An antibody Fv against lambda Cro

The surface our antibody covers lies near the amino terminus of Cro, a DNA-binding regulatory protein from phage lambda. It takes in the opening residues, a helix with charged and hydrophobic side chains, and a little of a nearby strand. Every structure and every change in binding we discuss is computed by a model rather than measured.

Here is Cro: MEQRITLKDYAMRFGQTKTAKDLGVYQSAINKAIHAGRKIFLTINADGSVYAEEVKPFPSNKKTTA

And here is the starting antibody: VH: EVQLVQSGAEVKKPGESLKISCKGSGYTFTDYPIGWVRQMPGKGLEWMGMINPADSDTYYSEKFKVQVTISADKSISTAYLQWSSLKASDTAMYYCARYPKGLYSKDPYWGQGTLVTVSS VL: DIVMTQTPLSLSVTPGQPASISCRSSQSVQLTKGLTFLHWYLQKPGQSPQLLIYEASNRASGVPDRFSGSGSGTDFTLKISRVEAEDVGVYYCMQDLSSPYTFGQGTKVEIK

Predicted complex (target, then binder):
Amino acid sequence: MEQRITLKDYAMRFGQTKTAKDLGVYQSAINKAIHAGRKIFLTINADGSVYAEEVKPFPSNKKTTA
Amino acid sequence: EVQLVQSGAEVKKPGESLKISCKGSGYTFTDYPIGWVRQMPGKGLEWMGMINPADSDTYYSEKFKVQVTISADKSISTAYLQWSSLKASDTAMYYCARYPKGLYSKDPYWGQGTLVTVSS
Amino acid sequence: DIVMTQTPLSLSVTPGQPASISCRSSQSVQLTKGLTFLHWYLQKPGQSPQLLIYEASNRASGVPDRFSGSGSGTDFTLKISRVEAEDVGVYYCMQDLSSPYTFGQGTKVEIK
């Protein structure tokens, strides 16, 4: 039985800057996501690449403004 | 050669403050997380938390979150564990440890330990 | 929190005899194939903990081949094929997949 790694746990091991590079985002986005407590999980592919998925409530309670 | 050298043993009274140190050498200090582990007399090992010195990101076990402060001064390659008000129950050996970088876990390095004795 | 449970908590072993220590985690410490965040430490009397086995089965540098680790998922075993006097101390399993990182309770190994 295998387990996905959380964004926080990945960043603890690699640092936020490396995590941002691995996911193709700015470091500030990683920092904000961790501090907001977003439920983000990383999958590590056999070739070492990573991608992330977020678990969100449905329906969402937020009404987004541009 | 990688070394973690901790500050010397401390004898303190309840209510006093304390800051113990862990100086890393033989490697790039900001590349690796530093963690702190408590061992109460005759007891097992307890992870307290860790810091990533490059970005000062600090993570705590919930048990220790309000009891201690973990910090680092990367200009002198040193991590710190700090209490604002010691209790007798803080009597323990405290270890720092450099955790492996990334997903592959080989050869963490441990400091020699700092014995903290808190008694009236 | 991932709880690490060791059995037995104490072993008294005749020199030259084998020893076996079990570690069970409350949830998987294995991430994808080949990434296992389960490690074994030995703390000899009066010393800092030292790594014996990393990632379930790999011996750390300088560790004799009488030490071996096995297991996957939530069930792990450390074996000492022939216990020697220098092997006395407390053995801990440890996971570093998920914060807070956690240790087992420890297994004290003594020579009888």
């Amino acid at each position: 039985m295998e387990q996905r790694i959380t964004l926080k746990d990945y960043a603890m091991r690699f640092g936020q800057t490396k995590t941002a590079k691995d996911l193709g985002v700015y470091q500030s986005a990683i920092n904000k996501a961790i501090h907001a407590g977003r439920k983000i999980f990383l999958t590590i592919n056999a070739d070492g690449s990573v991608y992330a998925e977020e678990v969100k409530p449905f329906p969402s309670n937020k009404k987004t403004t541009a | 050669e990688v070394q973690l050298v901790q500050s010397g043993a401390e004898v303190k009274k309840p209510g006093e403050s304390l800051k113990i140190s862990c100086k890393g050498s033989g490697y790039t200090f900001t590349d690796y997380p530093i963690g702190w582990v408590r061992q109460m007399p005759g007891k097992g090992l307890e992870w307290m938390g860790m810091i990533n010195p490059a970005d000062s990101d600090t993570y705590y076990s919930e048990k220790f979150k309000v009891q201690v402060t973990i910090s680092a001064d990367k200009s002198i390659s040193t991590a710190y564990l700090q209490w604002s008000s010691l209790k007798a129950s803080d009597t323990a050996m405290y270890y720092c440890a450099r955790y492996p970088k990334g997903l592959y876990s080989k050869d963490p390095y441990w400091g020699q330990g700092t014995l903290v004795t808190v008694s009236s | 929190d991932i709880v690490m449970t060791q059995t037995p908590l104490s072993l008294s072993v005749t020199p030259g005899q084998p020893a076996s220590i079990s570690c069970r985690s409350s949830q998987s410490v294995q991430l994808t194939k080949g990434l296992t965040f389960l490690h074994w430490y030995l703390q000899k009397p009066g010393q800092s903990p030292q790594l014996l086995i990393y990632e379930a089965s790999n011996r750390a540098s300088g560790v004799p081949d009488r030490f071996s680790g096995s297991g996957s998922g939530t069930d792990f075993t450390l074996k000492i094929s022939r216990v020697e006097a220098e092997d006395v101390g407390v053995y801990y399993c440890m996971q570093d997949l998920s914060s807070p990182y956690t240790f087992g309770q420890g297994t004290k190994v003594e020579i009888k």

Antibody residues carry HC or LC, for heavy or light chain, and unlabelled residues are Cro's. Numbering runs sequentially along each chain. At the outset, HC W47, HC M50, HC Y59, LC S99 and LC Y101 surround M12, while LC D96 forms a salt bridge with R13. Each variant is made from the best design so far, the template.

We begin in the LC, with Q to L at position 27 and L to S at position 31, and the modelled interaction gets slightly weaker. LC L27 rests against Q3 but cannot supply glutamine's hydrogen bond. LC L31 covers Q3, R4 and I5, whereas the small serine only grazes E2 and Q3. Either loss could matter.

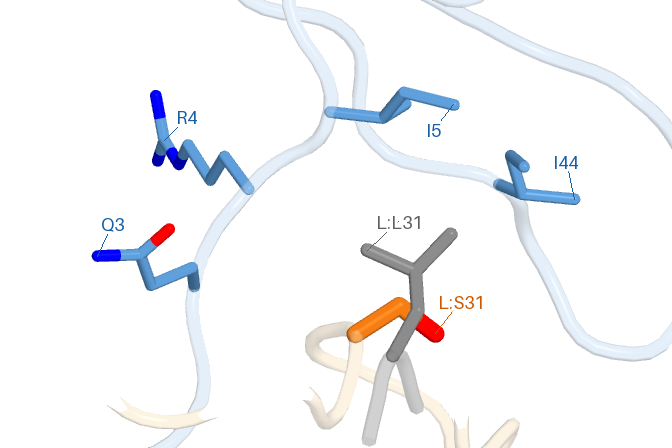
LC L to S at position 31 beside Q3, R4, I5 and I44, with the old side chain gray, the new one orange and Cro's residues blue. Here and below, any dashes link polar atoms that lie close in one sampled model; the text goes by what most predictions agree on, which may be fewer bonds.

Next come D to N at HC position 55 and L to Q at LC position 31, a predicted loss. The aspartate has little contact with Q16 to give up, so replacing the hydrophobic leucine beside I5 may be the cost. The variant cannot be placed reliably, however, so this remains a guess.

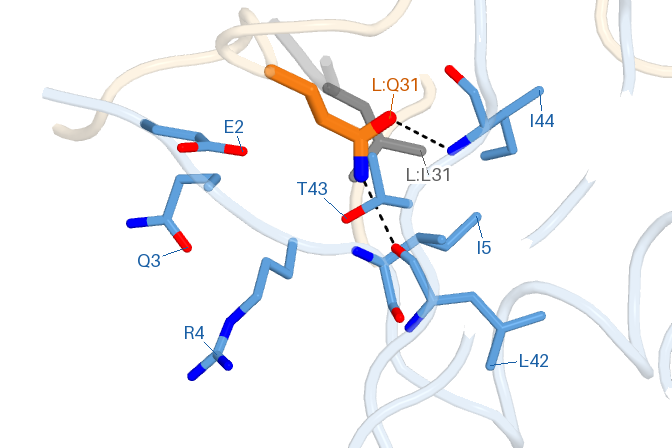
LC L to Q at position 31 near Q3, I5 and I44, with the old binder laid onto the new pose.

Changing L to F at HC position 103 and Q to H at LC position 27 is predicted to be neutral. Phenylalanine lies against F14 and I44 just as leucine does, while histidine lets go of Q3. The hydrophobic patch seems to accept either side chain, and the template stays.

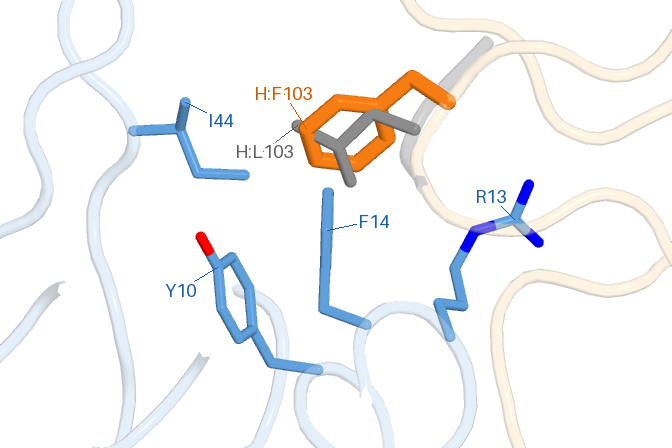
HC L to F at position 103 with Y10, R13, F14 and I44.

With Y to L at position 59 and S to Q at position 105, both in the HC, the modelled interface deteriorates. Leucine still meets K8 and M12, but HC W47 loses touch with M12, and glutamine drops serine's hydrogen bond to R13. Perhaps the broad aromatic ring encloses the methionine better.

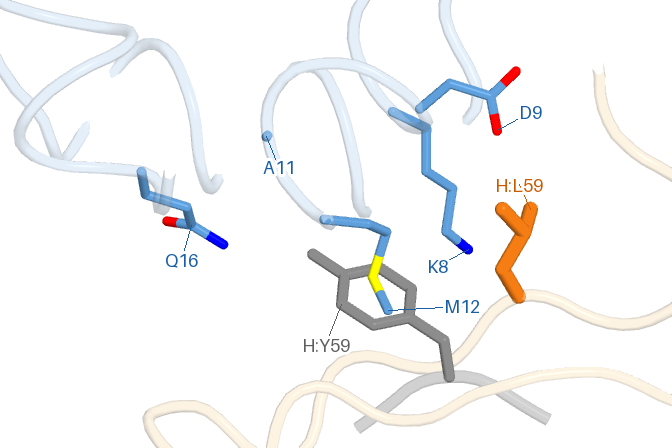
HC Y to L at position 59 near K8, M12 and Q16.

Now take G to I at HC position 102 and Y to Q at LC position 101. The predicted loss is large. In the template, the glycine backbone hydrogen-bonds to R13 and the tyrosine lies against M12. No trustworthy pose emerges, but a branched residue might crowd that close backbone approach, and glutamine offers methionine less hydrophobic surface.

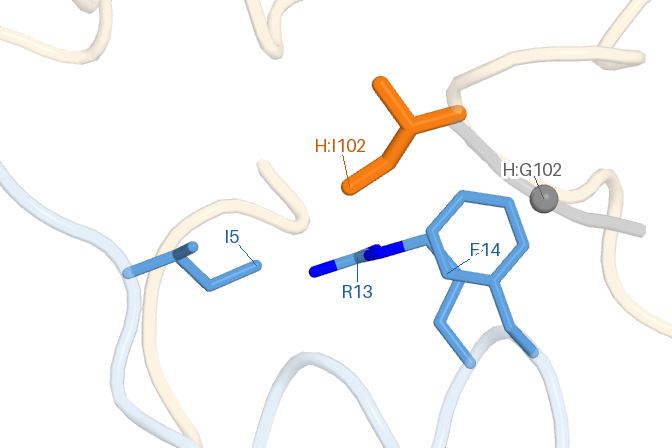
HC G to I at position 102 with I5, R13 and F14.

In the LC, S to Q at position 98 and Y to W at position 101 leave the modelled interaction about as strong. Serine's hydrogen bond to D9 goes, while tryptophan keeps the contact with M12, suggesting that another aromatic ring can serve here. Neither mutation is kept.

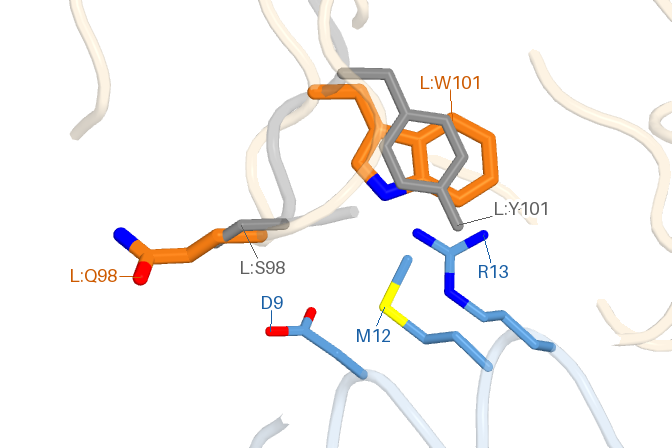
LC S to Q at position 98 and Y to W at position 101 beside D9, M12 and R13.

Pairing D to E at HC position 55 with F to L at LC position 37 is computed to be favorable. Where aspartate only brushes Q16, glutamate settles against G15 and Q16 and hydrogen-bonds to T17 and to the backbones of Q16 and T17. Its extra methylene plausibly supplies the reach, outweighing leucine's reduced contact with R13. Both mutations enter the template.

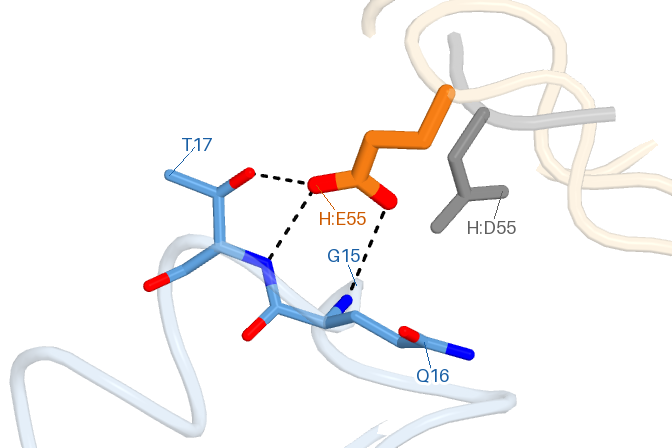
HC D to E at position 55 with G15, Q16 and T17.

On that template, P to F at HC position 33 and Q to L at LC position 30 bring a predicted gain. Proline hardly reaches M12, but phenylalanine spans M12 and R13. LC position 30 loses its backbone hydrogen bond with Q3, while LC L31 picks up I44 and LC L37 closes on R13. The added packing probably pays for the lost bond, and we carry both forward.

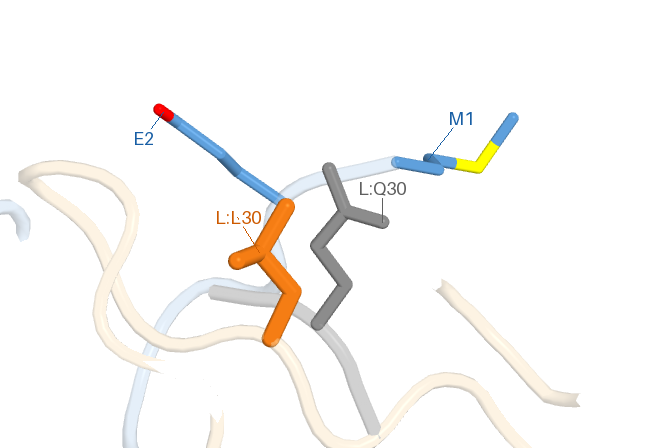
LC Q to L at position 30 near M1 and E2.

With E to T at HC position 55 and L to Q at LC position 30, the modelled interaction gets much weaker. The restored glutamine regains its backbone bond to Q3, but the short, uncharged threonine loses glutamate's whole hold on Q16 and T17. That points toward the glutamate, although the pair does not isolate it.

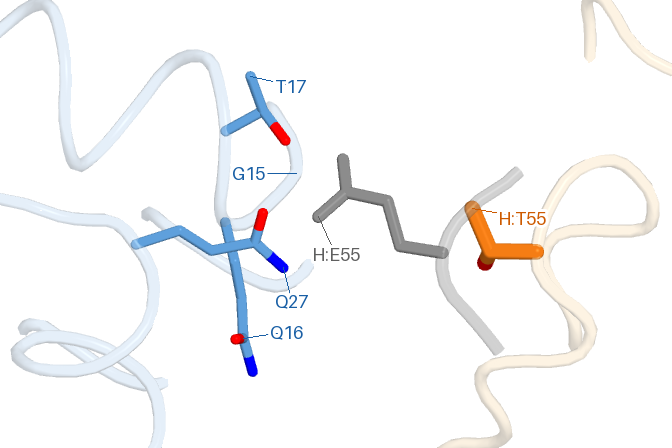
HC E to T at position 55 beside G15, Q16 and T17.

In the HC, Y to T at position 59 and G to E at position 102 are predicted to be strongly deleterious. Here the template's tyrosine contacts K8 and M12 and hydrogen-bonds to Q16, while the glycine backbone holds R13. The new pose is too uncertain to read. Both variants replacing this glycine fare badly, hinting at little room for a side chain, though each also removes a tyrosine.

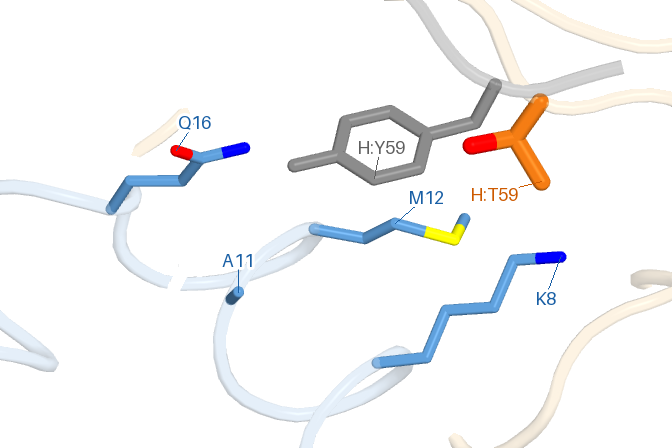
HC Y to T at position 59 with K8, A11, M12 and Q16.

Changing L to T at HC position 103 and S to H at LC position 98 probably weakens the modelled interaction. Histidine keeps a hydrogen bond to D9 and adds one to Q3. Threonine bonds to R13 through its backbone but gives up F14, and HC G102 and HC S105 each lose a bond to R13. The new contacts may not cover those losses.

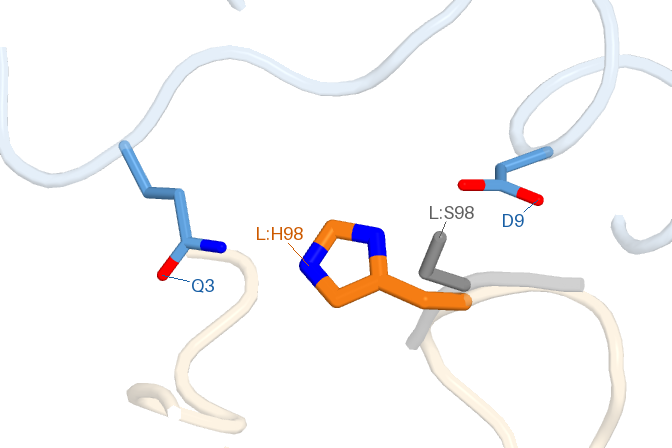
LC S to H at position 98 near Q3 and D9.

For L to D at position 97 and S to R at position 99, both in the LC, the modelled interface deteriorates sharply. The leucine skims Q3 and D9, and the serine sits against M12 with its backbone bonded to D9. Lacking a dependable pose, we can only suspect that aspartate repels D9 or arginine is too bulky.

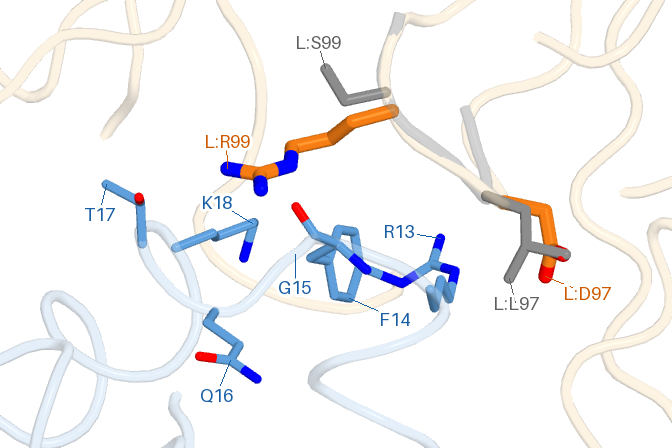
LC L to D at position 97 and S to R at position 99 with Cro residues R13 through K18, the old binder laid onto the new pose.

The variant with D to S at HC position 57 and S to Q at LC position 98 is computed to be unfavorable. Serine touches Q16 as aspartate does, and glutamine again loses the bond to D9. That same glutamine appears in a neutral pair on an earlier template, so the contacts leave this result unexplained.

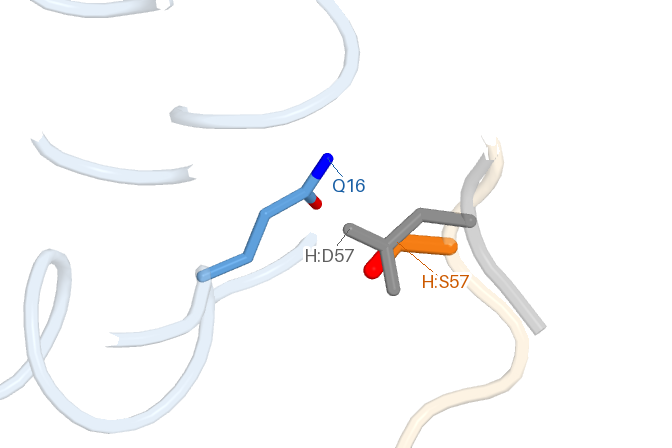
HC D to S at position 57 beside Q16.

In the LC, S to W at position 28 and Y to F at position 101 give no clear predicted change. Serine only grazes Q3, whereas tryptophan reaches M1. Phenylalanine preserves the contact with M12, suggesting that the ring matters more than the hydroxyl. We keep the template.

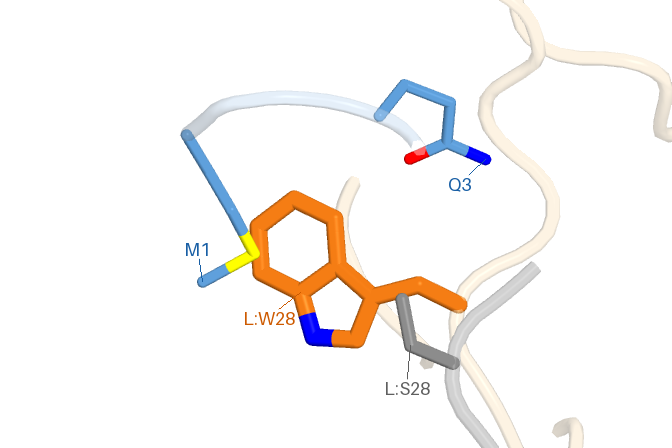
LC S to W at position 28 with M1 and Q3.

With Y to R at position 99 and D to N at position 107, both in the HC, the modelled interface improves slightly. Neither original residue contacts Cro consistently, nor does the asparagine. Arginine donates a hydrogen bond to the M12 backbone, though its positive charge near R13 may limit the benefit. Both are kept.

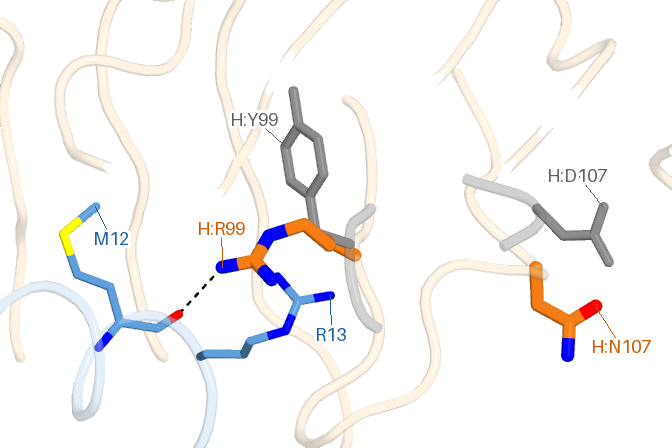
HC Y to R at position 99 and D to N at position 107, with M12 and R13.

This gives our best design, carrying HC F33, HC E55, HC R99, HC N107, LC L30 and LC L37. Its predicted binding is far stronger than the starting antibody's, with moderate confidence in the modelled interface.

Here is its sequence: VH: EVQLVQSGAEVKKPGESLKISCKGSGYTFTDYFIGWVRQMPGKGLEWMGMINPAESDTYYSEKFKVQVTISADKSISTAYLQWSSLKASDTAMYYCARRPKGLYSKNPYWGQGTLVTVSS VL: DIVMTQTPLSLSVTPGQPASISCRSSQSVLLTKGLTLLHWYLQKPGQSPQLLIYEASNRASGVPDRFSGSGSGTDFTLKISRVEAEDVGVYYCMQDLSSPYTFGQGTKVEIK

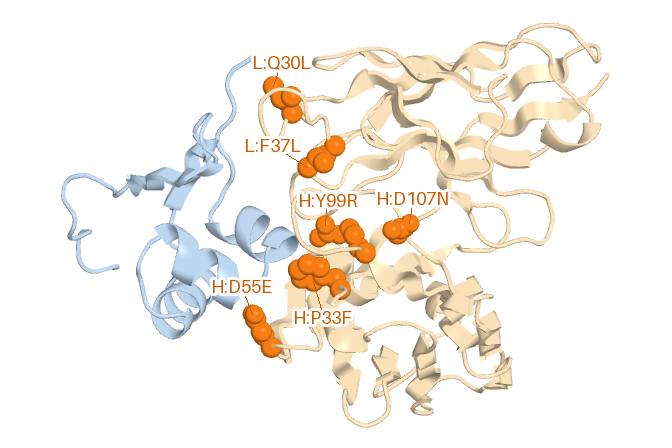
The whole final complex, with Cro pale blue, the antibody pale orange and side chains that differ from the start as orange spheres.

So what does Cro want from a binder? Since the mutations come in pairs, individual roles are inferences. The predictions favor a hydrophobic enclosure for M12, built from HC F33, HC W47, HC M50, HC Y59 and an aromatic ring at LC position 101. They favor holding R13 with the carboxylate of LC D96 and the backbone of HC G102, and reaching Q16 and T17 with a long acidic side chain at HC position 55. Hydrophobic residues suit HC position 103, beside F14, and LC position 31, beside I5. They argue against replacing the glycine, shortening the glutamate, stripping aromatic rings from around M12, or introducing charge and bulk at LC positions 97 and 99.